Side-chain swaps in a minibinder against an EthD domain-containing protein

Target, an EthD domain-containing protein from Hypocreomycetidae: MFRVVMFVVRKPGTTPENFRNHYERVHIPLMRKLGGELFPISHSRRYIARANDVTQDGSEMYPAVTISGVPSDFSYDAITEMTFESRQSFYDFSERLAEPEIAAKVAEDCAAFLDTSRTPSIAVIGELHETKRENVNGSLGQEKTPGNRDQQ

Starting binder, 88 residues: ERIELLRRFIREIKRALEAIKKEKENGGGDGEEVEEALKNLAYQFVNQLYRMFGIDPTDPDFEELAKDMSDEEFEQLMDFISFFLIFQ

Computed backbone of the complex, before any changes:
């Protein structure tokens, strides 16, 4: 598997809602159609929650809703992950999108919702490591099973 | 060959940029506005190549630099070029 994470910035002058709607309803369906069998195994998006106002100093429209840090620490609007069968599969997808007719359509769509003055930050990432809350075997008098003991 | 792969991808970028230019012109766009958008895309690509890899694609010897790269450096270069093809 070959996985990348990408930090995507919305087009200046657009709203976070318009950005999300275009990404989900227009861009992704288009990329699935144009990529066909070469489209990534998985393409996931997470959107930074944003307020409908400016920062107190007026420096930022739709500031990130932060718990810690400052809103400017979250200059991106989406965290996108893509998973491919291999690094070669990533190259093959890229070449498909470089075909002149396809490239023109993709560029037109990107210009509608992305900040095209900036290249998104992208990095290679590993597999997902996830720990879920343990299911409690709450019946009194039940004997422990070996599998439940090993989960921590 | 490594150099043949790099030449192919660079040629693909050039063709993709030309198709984007034609599409913007056919869409009734102002010729100056279209040309400025294309210049910004080209500047982004060239600047990142230079900043990350020390490569100037306008230098006729840039392909020789790729011959001397480690496998890891060349892989990073091809990853960047492939990413740029997706997001121009």
């Amino acid at each position: 598997m070959f996985r990348v994470v990408m930090f995507v910035v919305r087009k200046p002058g657009t709203t976070p809602e318009n950005f999300r709607n275009h990404y989900e309803r227009v861009h992704i369906p288009l990329m699935r159609k144009l990529g066909g069998e070469l489209f990534p195994i998985s393409h996931s998006r997470r959107y930074i929650a944003r307020a409908n106002d400016v920062t107190q100093d007026g420096s930022e429209m739709y500031p990130a809703v932060t718990i810690s840090g400052v809103p400017s620490d979250f200059s991106y609007d989406a965290i996108t992950e893509m998973t491919f069968e291999s690094r070669q599969s990533f190259y093959d997808f890229s070449e498909r999108l470089a075909e002149p007719e396809i490239a023109a359509k993709v560029a037109e769509d990107c210009a509608a919702f992305l900040d095209t003055s900036r290249t998104p930050s992208i990095a290679v990432i590993g597999e997902l490591h996830e720990t879920k809350r343990e299911n409690v075997n709450g019946s009194l008098g039940q004997e422990k099973t070996p599998g439940n003991r090993d989960q921590q | 060959e490594r150099i043949e792969l790099l030449r192919r991808f660079i040629r693909e970028i050039k063709r993709a940029l030309e198709a984007i230019k034609k599409e913007k012109e056919n869409g009734g766009g102002d010729g100056e506005e279209v040309e400025e958008a294309l210049k910004n895309l080209a500047y982004q690509f060239v600047n990142q190549l230079y900043r990350m890899f020390g490569i100037d694609p306008t230098d006729p010897d840039f392909e020789e630099l790729a011959k001397d790269m480690s496998d890891e450096e060349f892989e990073q270069l091809m990853d960047f070029i492939s990413f740029f093809l997706i997001f121009q």

The site centres on a helical stretch of the target from R87 to C110, beside strand residues such as M6 and I122 and a loop from L114 to P120. The binder meets it with helices 1 and 4, part of helix 2 and its C-terminal tail. All structures and binding effects described here are computed predictions, not measurements. Each variant is built on the incumbent, the best design so far, and compared with it. Swaps always refer to binder residues.

The first variant is K39D, in helix 2, where the lysine has no lasting contact with the target. The swap is predicted to make the binder bind better, and it is carried forward. The aspartate has no lasting contact either, but binder A37 now touches target T116, binder F87 reaches target P120, and binder E33 forms a salt bridge with target K11. The charge reversal may act indirectly, by shifting how the binder sits.

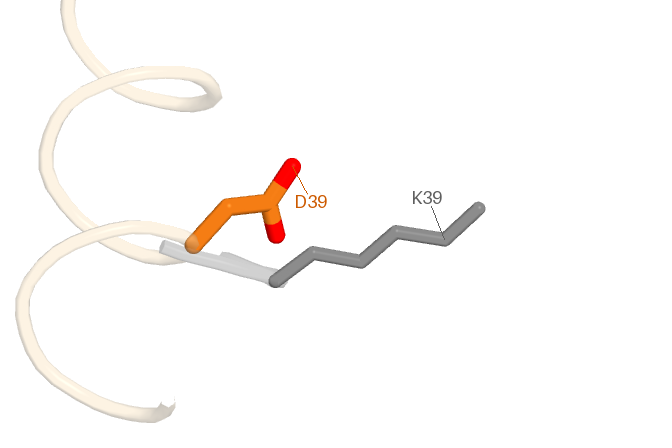
K39D, with no target residue near enough to draw; in close-ups the old side chain is gray, the new one orange and target residues blue. Throughout, dashed lines are the polar contacts of just the one model drawn; a bond that most other predictions lack is treated as absent in the text.

I20L alters a helix 1 residue that rests on target A103 and A107. With it in place, predicted binding is weaker, and the incumbent stays. The leucine only grazes A107, and binder F9, A16 and F87 lose contact with target E95, A98 and L114, respectively. Isoleucine, branched closer to the backbone, probably fits this alanine surface better.

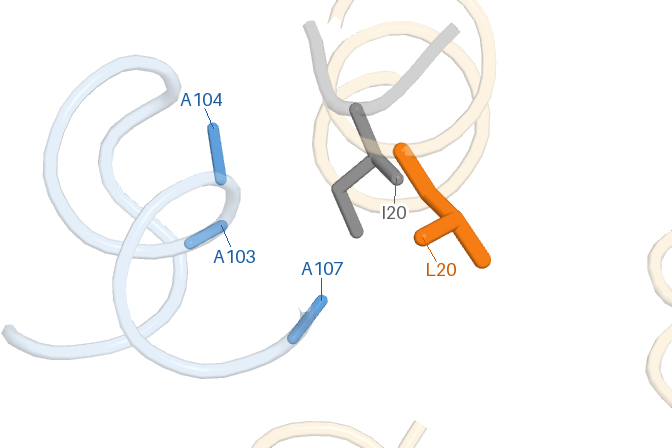
I20L beside target A103, A104 and A107.

E12Y/R15M/S82L spans helices 1 and 4. Binder E12 lies against the like-charged target E95, R15 skims target P100, and S82 sits on target F90 and Y91 with a backbone hydrogen bond to S94. When introduced together, the swaps severely impair predicted binding and are dropped. The variant has no reliable placement on the target. Crowding by leucine at 82 is plausible, but the three effects cannot be separated.

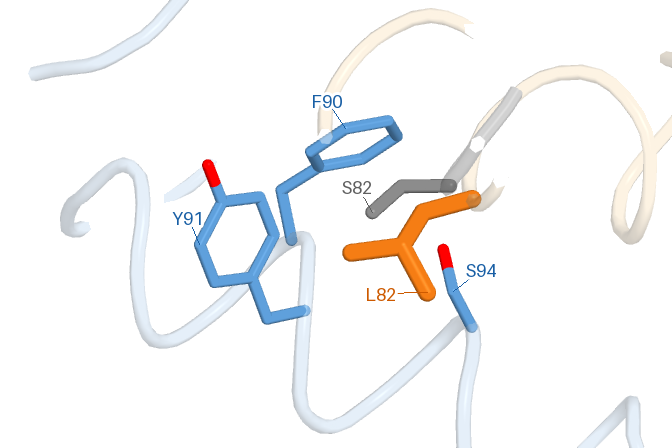
S82L with target F90, Y91 and S94.

D79N changes a helix 4 aspartate that forms a salt bridge with target R87 and a hydrogen bond with target Y91. Predicted binding gets far worse, and the swap is discarded. No dependable bound structure emerges. Asparagine has nearly the same shape without the charge, which suggests that the carboxylate itself matters.

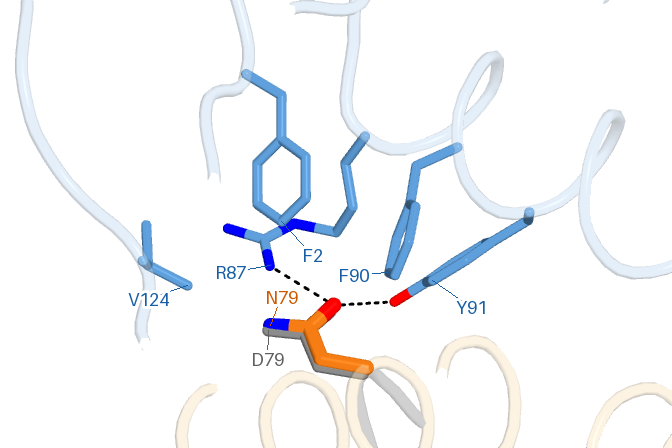
D79N among target F2, R87, F90, Y91 and V124.

S82A removes the hydroxyl from the serine lying against target F90 and Y91. Relative to the incumbent, it is predicted to favor complex formation, and it is kept. Alanine retains both aromatic contacts and the hydrogen bond to target S94, which uses the backbone. A methyl group probably suits these rings better than a hydroxyl that must shed water to be buried.

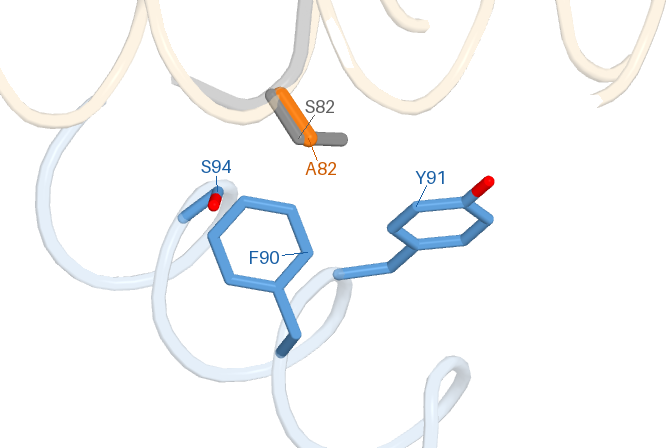
S82A against target F90, Y91 and S94.

F9D replaces a helix 1 ring that leans on target Y91 and E95. The predicted outcome is a large loss of affinity, so the phenylalanine stays. The variant cannot be positioned with confidence. Aspartate likely does double harm, removing nonpolar surface and bringing a negative charge toward E95.

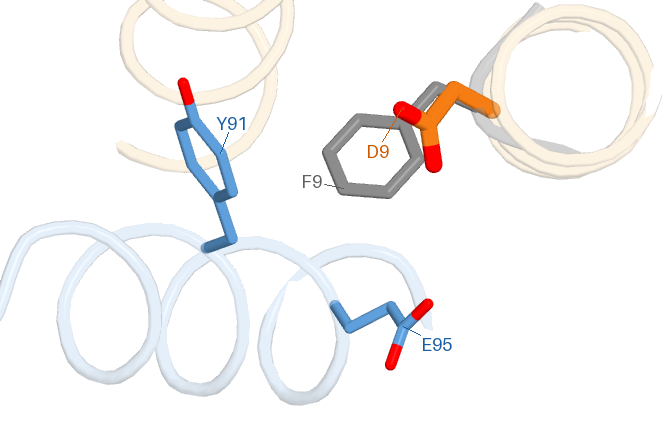
F9D near target Y91 and E95.

M78I swaps a helix 4 methionine that touches target Y91. The binder is predicted to bind about as well as before, and the incumbent is retained. Isoleucine also touches Y91, so this position appears to accept more than one nonpolar shape.

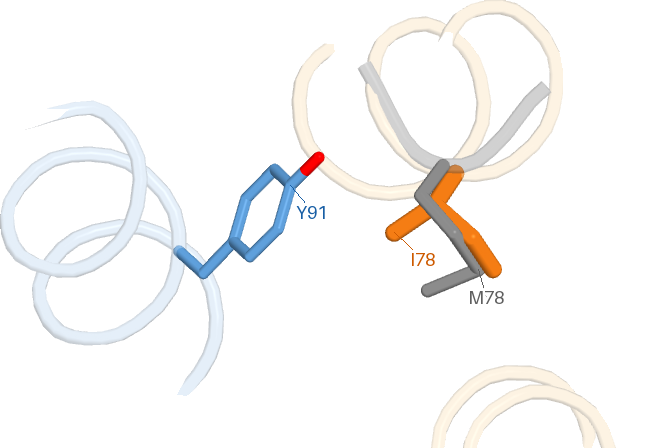
M78I beside target Y91.

E12K/D79E/F83Y alters the glutamate near target E95, the aspartate bonded to target R87 and Y91, and a helix 4 ring nestled among target M6, T119, P120 and I122. With these swaps in place, predicted binding is far weaker, and none is kept. No trustworthy complex results. Glutamate preserves the charge at 79 but lengthens its reach, and tyrosine adds a hydroxyl in largely nonpolar surroundings. Either could be costly, and any benefit from lysine near E95 would be hidden.

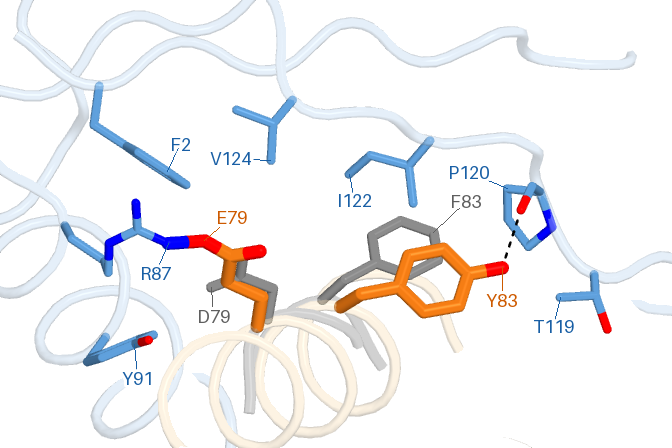
F83Y and D79E with target F2, R87, Y91, T119, P120, I122 and V124.

In E12P/Q48Y/F87Y, the old binder residues are E12 by target E95, Q48 brushing target T119, and F87 in the tail, touching target M6, L114 and P120. When introduced together, the swaps leave predicted binding about the same and are not adopted. Binder P12 touches target A98, Y48 makes no consistent contact, and Y87 keeps target M6 and L114 but not P120. Binder R8 gains packing against target E95, while binder A19 and I20 lose target P100 and A107. Gains and losses may cancel, so no individual swap is shown to be neutral.

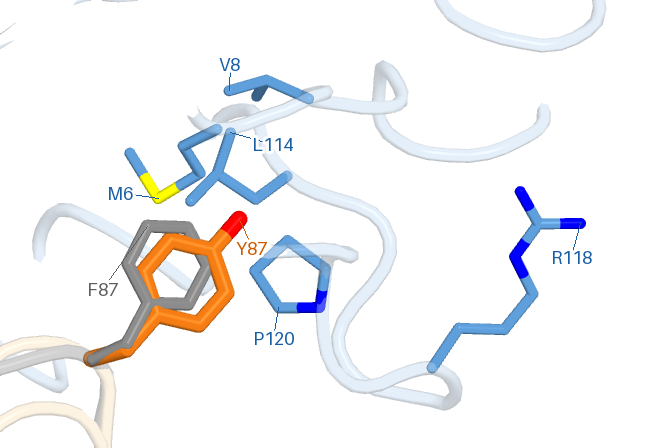
F87Y with target M6, V8, L114, R118 and P120.

D79Q puts an amide in place of the acid that engages target R87 and Y91. Here predicted binding gets much worse, and the aspartate remains. The binder's position on the target becomes uncertain. As with asparagine, the lost salt bridge is the likely cause, and a longer side chain does not make up for it.

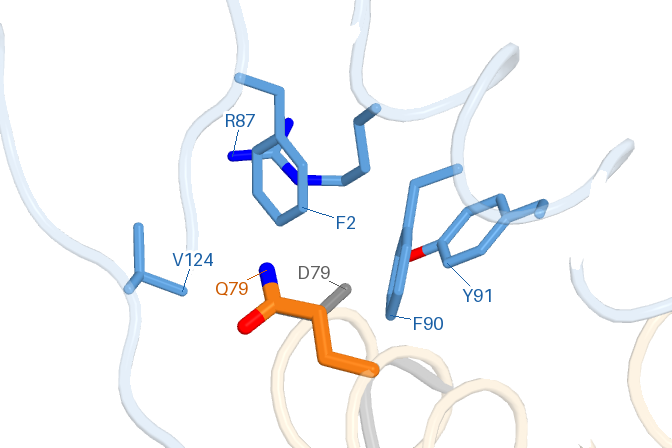
D79Q among target F2, R87, F90, Y91 and V124.

R8H replaces the helix 1 arginine that forms a salt bridge with target E95. Relative to the incumbent, it is predicted to disfavor complex formation and is set aside. Histidine still touches E95 and hydrogen-bonds to it. Being shorter and mostly uncharged, it is probably a poorer partner for the carboxylate.

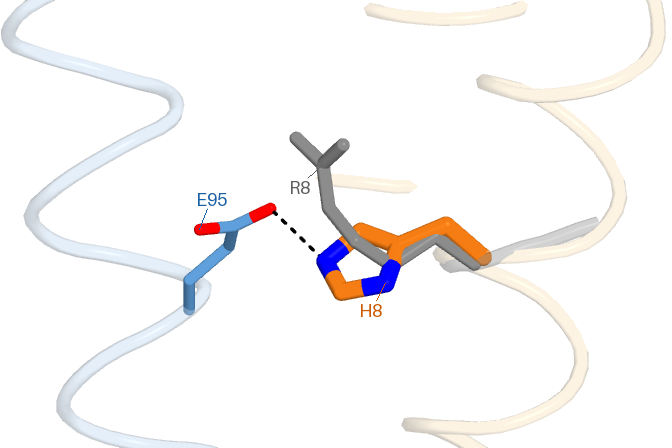
R8H facing target E95.

I20L/F83N/F87Y changes the binder residues that touch, in turn, target A107, the patch around target I122, and target M6, L114 and P120. The predicted outcome is a large loss of affinity, and the incumbent stands. No credible bound arrangement is found. I20L was already unfavorable alone, and disturbing several nonpolar contacts at once may compound the cost.

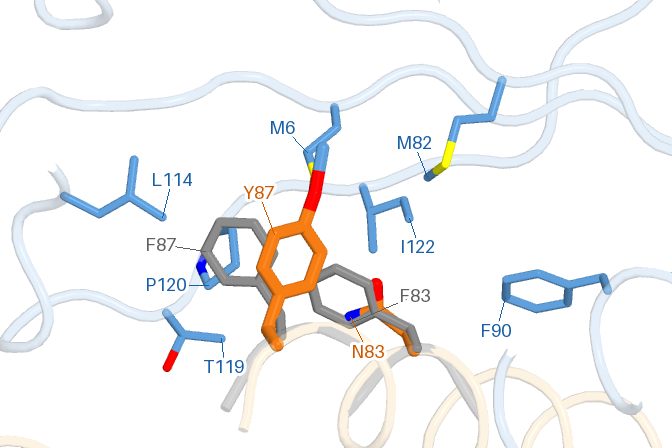
F83N and F87Y with target M6, M82, F90, L114, T119, P120 and I122.

D79W/F83W/L85P falls entirely in helix 4, affecting the partner of target R87, the ring beside target I122, and a leucine on target S94 and A98. The set is predicted to make the binder bind far worse and is rejected. Its placement is unresolved. Lost charge, added bulk and a helix-breaking proline are all possible causes.

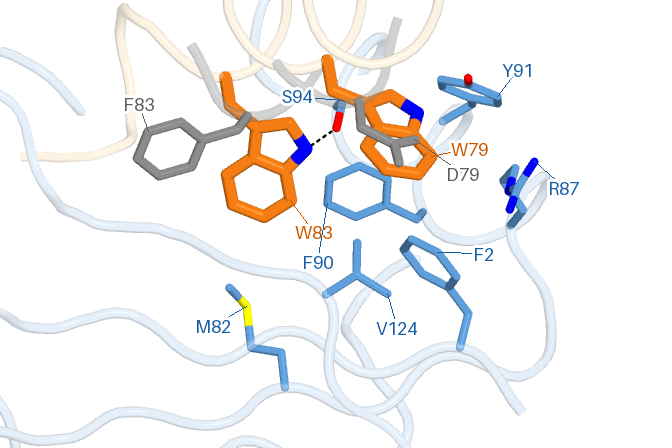
F83W and D79W with target F2, M82, R87, F90, Y91, S94 and V124.

R15Q/N40P/M78P replaces an arginine at the fringe of target P100, a helix 2 asparagine without stable target contact, and the methionine on target Y91. With these in place, predicted binding is much weaker, and the incumbent is unchanged. Again there is no reliable complex. Proline cannot donate a backbone hydrogen bond, so it may distort helices 2 and 4, though no single swap can be blamed.

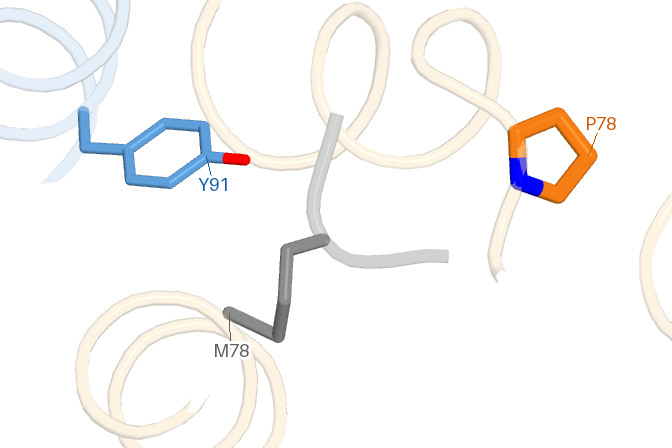
M78P beside target Y91, with the variant laid onto the earlier design's pose.

F83N now appears alone, replacing the ring that contacts target M6, T119, P120 and I122. When introduced into the incumbent, it impairs predicted binding and is not kept. Asparagine reaches only I122, and binder F87 loses target L114. A small polar side chain probably leaves this nonpolar patch underfilled. The loss is milder than with I20L/F83N/F87Y, so this swap does not account for all of that result.

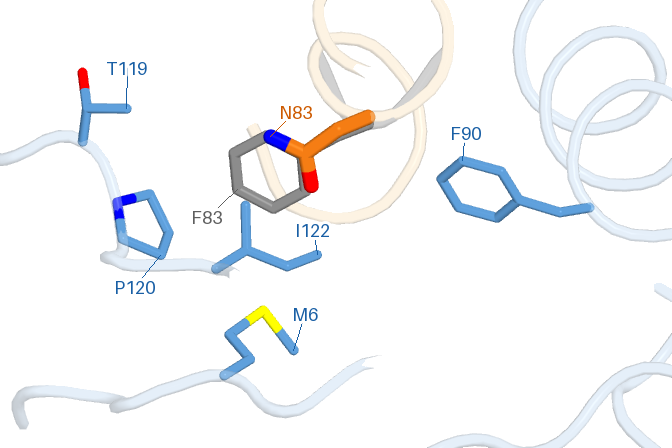
F83N with target M6, F90, T119, P120 and I122.

L85M exchanges the helix 4 leucine that lies on target S94 and A98. Predicted binding gets better, and the variant becomes the incumbent. Methionine keeps those contacts and adds target E95. Its longer, flexible chain likely follows the surface of the target helix more closely.

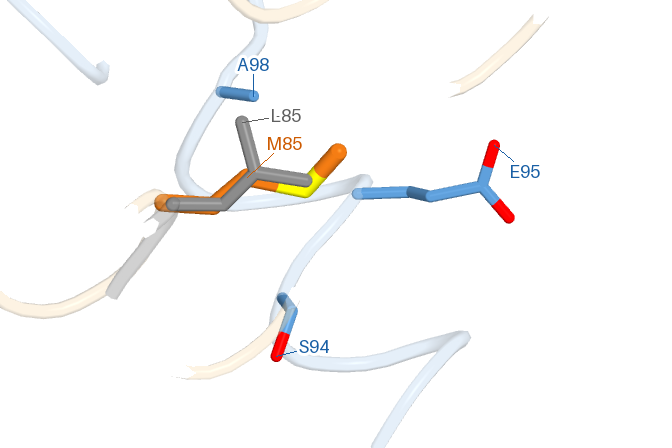
L85M along target S94, E95 and A98.

D79L puts a nonpolar side chain where aspartate bonds to target R87 and Y91. Relative to the incumbent, it is predicted to strongly disfavor complex formation and is dropped. Leucine nestles against target F2, R87, F90 and Y91, but both polar bonds are gone. Together with the amide variants, this suggests that neither packing nor a neutral polar group replaces the charge.

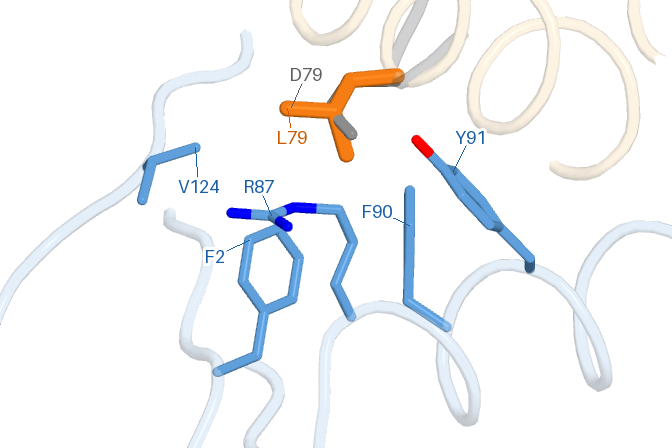
D79L among target F2, R87, F90, Y91 and V124.

Q44N shortens a helix 2 glutamine that hydrogen-bonds to target T119 and the backbone of target T116. The predicted outcome is essentially no change in affinity, and the incumbent is retained. Asparagine bonds to the backbone of target S117 instead, implying that the original bonds are replaceable.

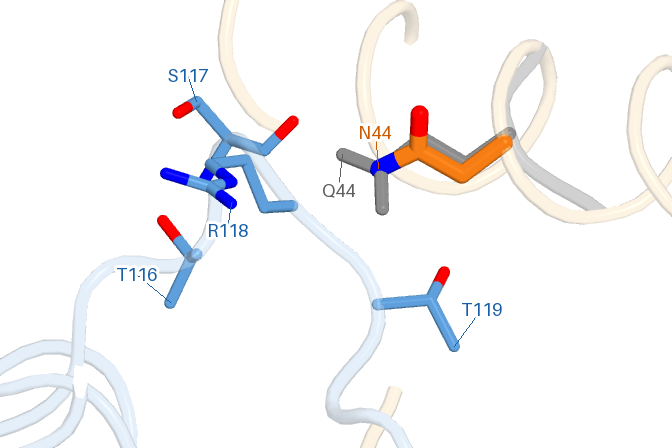
Q44N beside target T116, S117, R118 and T119.

Q44L/E75T/F87M changes that same glutamine, a helix 4 glutamate that touches target R87 and forms a salt bridge with it, and the tail phenylalanine on target M6 and L114. The set is predicted to make the binder bind better and is carried forward. Binder L44 lies against target S117 and R118, T75 touches target R87 without a salt bridge, and M87 contacts only target M6. Leucine may profit from covering the nonpolar part of R118, but no variant isolates any of these swaps, and the contacts do not clearly explain the gain.

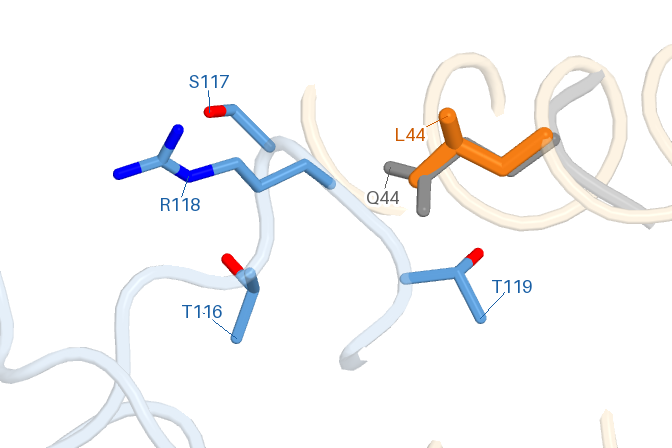
Q44L beside target T116, S117, R118 and T119.

This last variant is the best overall. It carries K39D/Q44L/E75T/S82A/L85M/F87M, has a confidently modelled interface, and is predicted to bind far better than the starting design.

Final binder: ERIELLRRFIREIKRALEAIKKEKENGGGDGEEVEEALDNLAYLFVNQLYRMFGIDPTDPDFEELAKDMSDEEFTQLMDFIAFFMIMQ

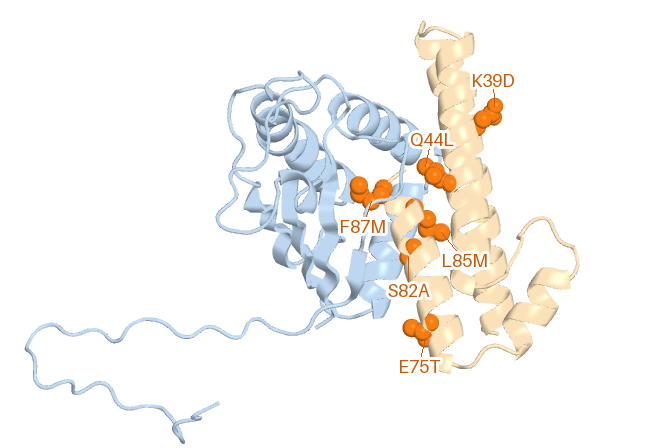
The whole final complex, with the target pale blue, the binder pale orange and side chains that differ from the start as orange spheres.

Against this target, the predictions favor an interface built on binder helix 4. They favor aspartate at 79, paired with target R87 and Y91, whereas the salt bridge from 75 can be given up, at least in combination. They also favor alanine at 82 against target F90 and Y91, phenylalanine at 83 by target P120 and I122, and methionine at 85 along target S94, E95 and A98. Position 78 accepts methionine or isoleucine. Binder I86 touches target F90, F93, S94 and L97 in both the starting and final designs but is untested.

On helix 1, the predictions favor arginine at 8 opposite target E95, phenylalanine at 9 on target Y91, and isoleucine at 20 on target A103 and A107. Aspartate is preferred to lysine at 39 despite making no steady contact, while binder L44, T75 and M87 are supported only as a set. The swaps to avoid are those that neutralize 79, weaken the charge at 8, or trade the rings at 9 and 83 for small polar groups. Bulk at 82 and prolines in helix 4 are also suspect, though that evidence comes only from combined swaps.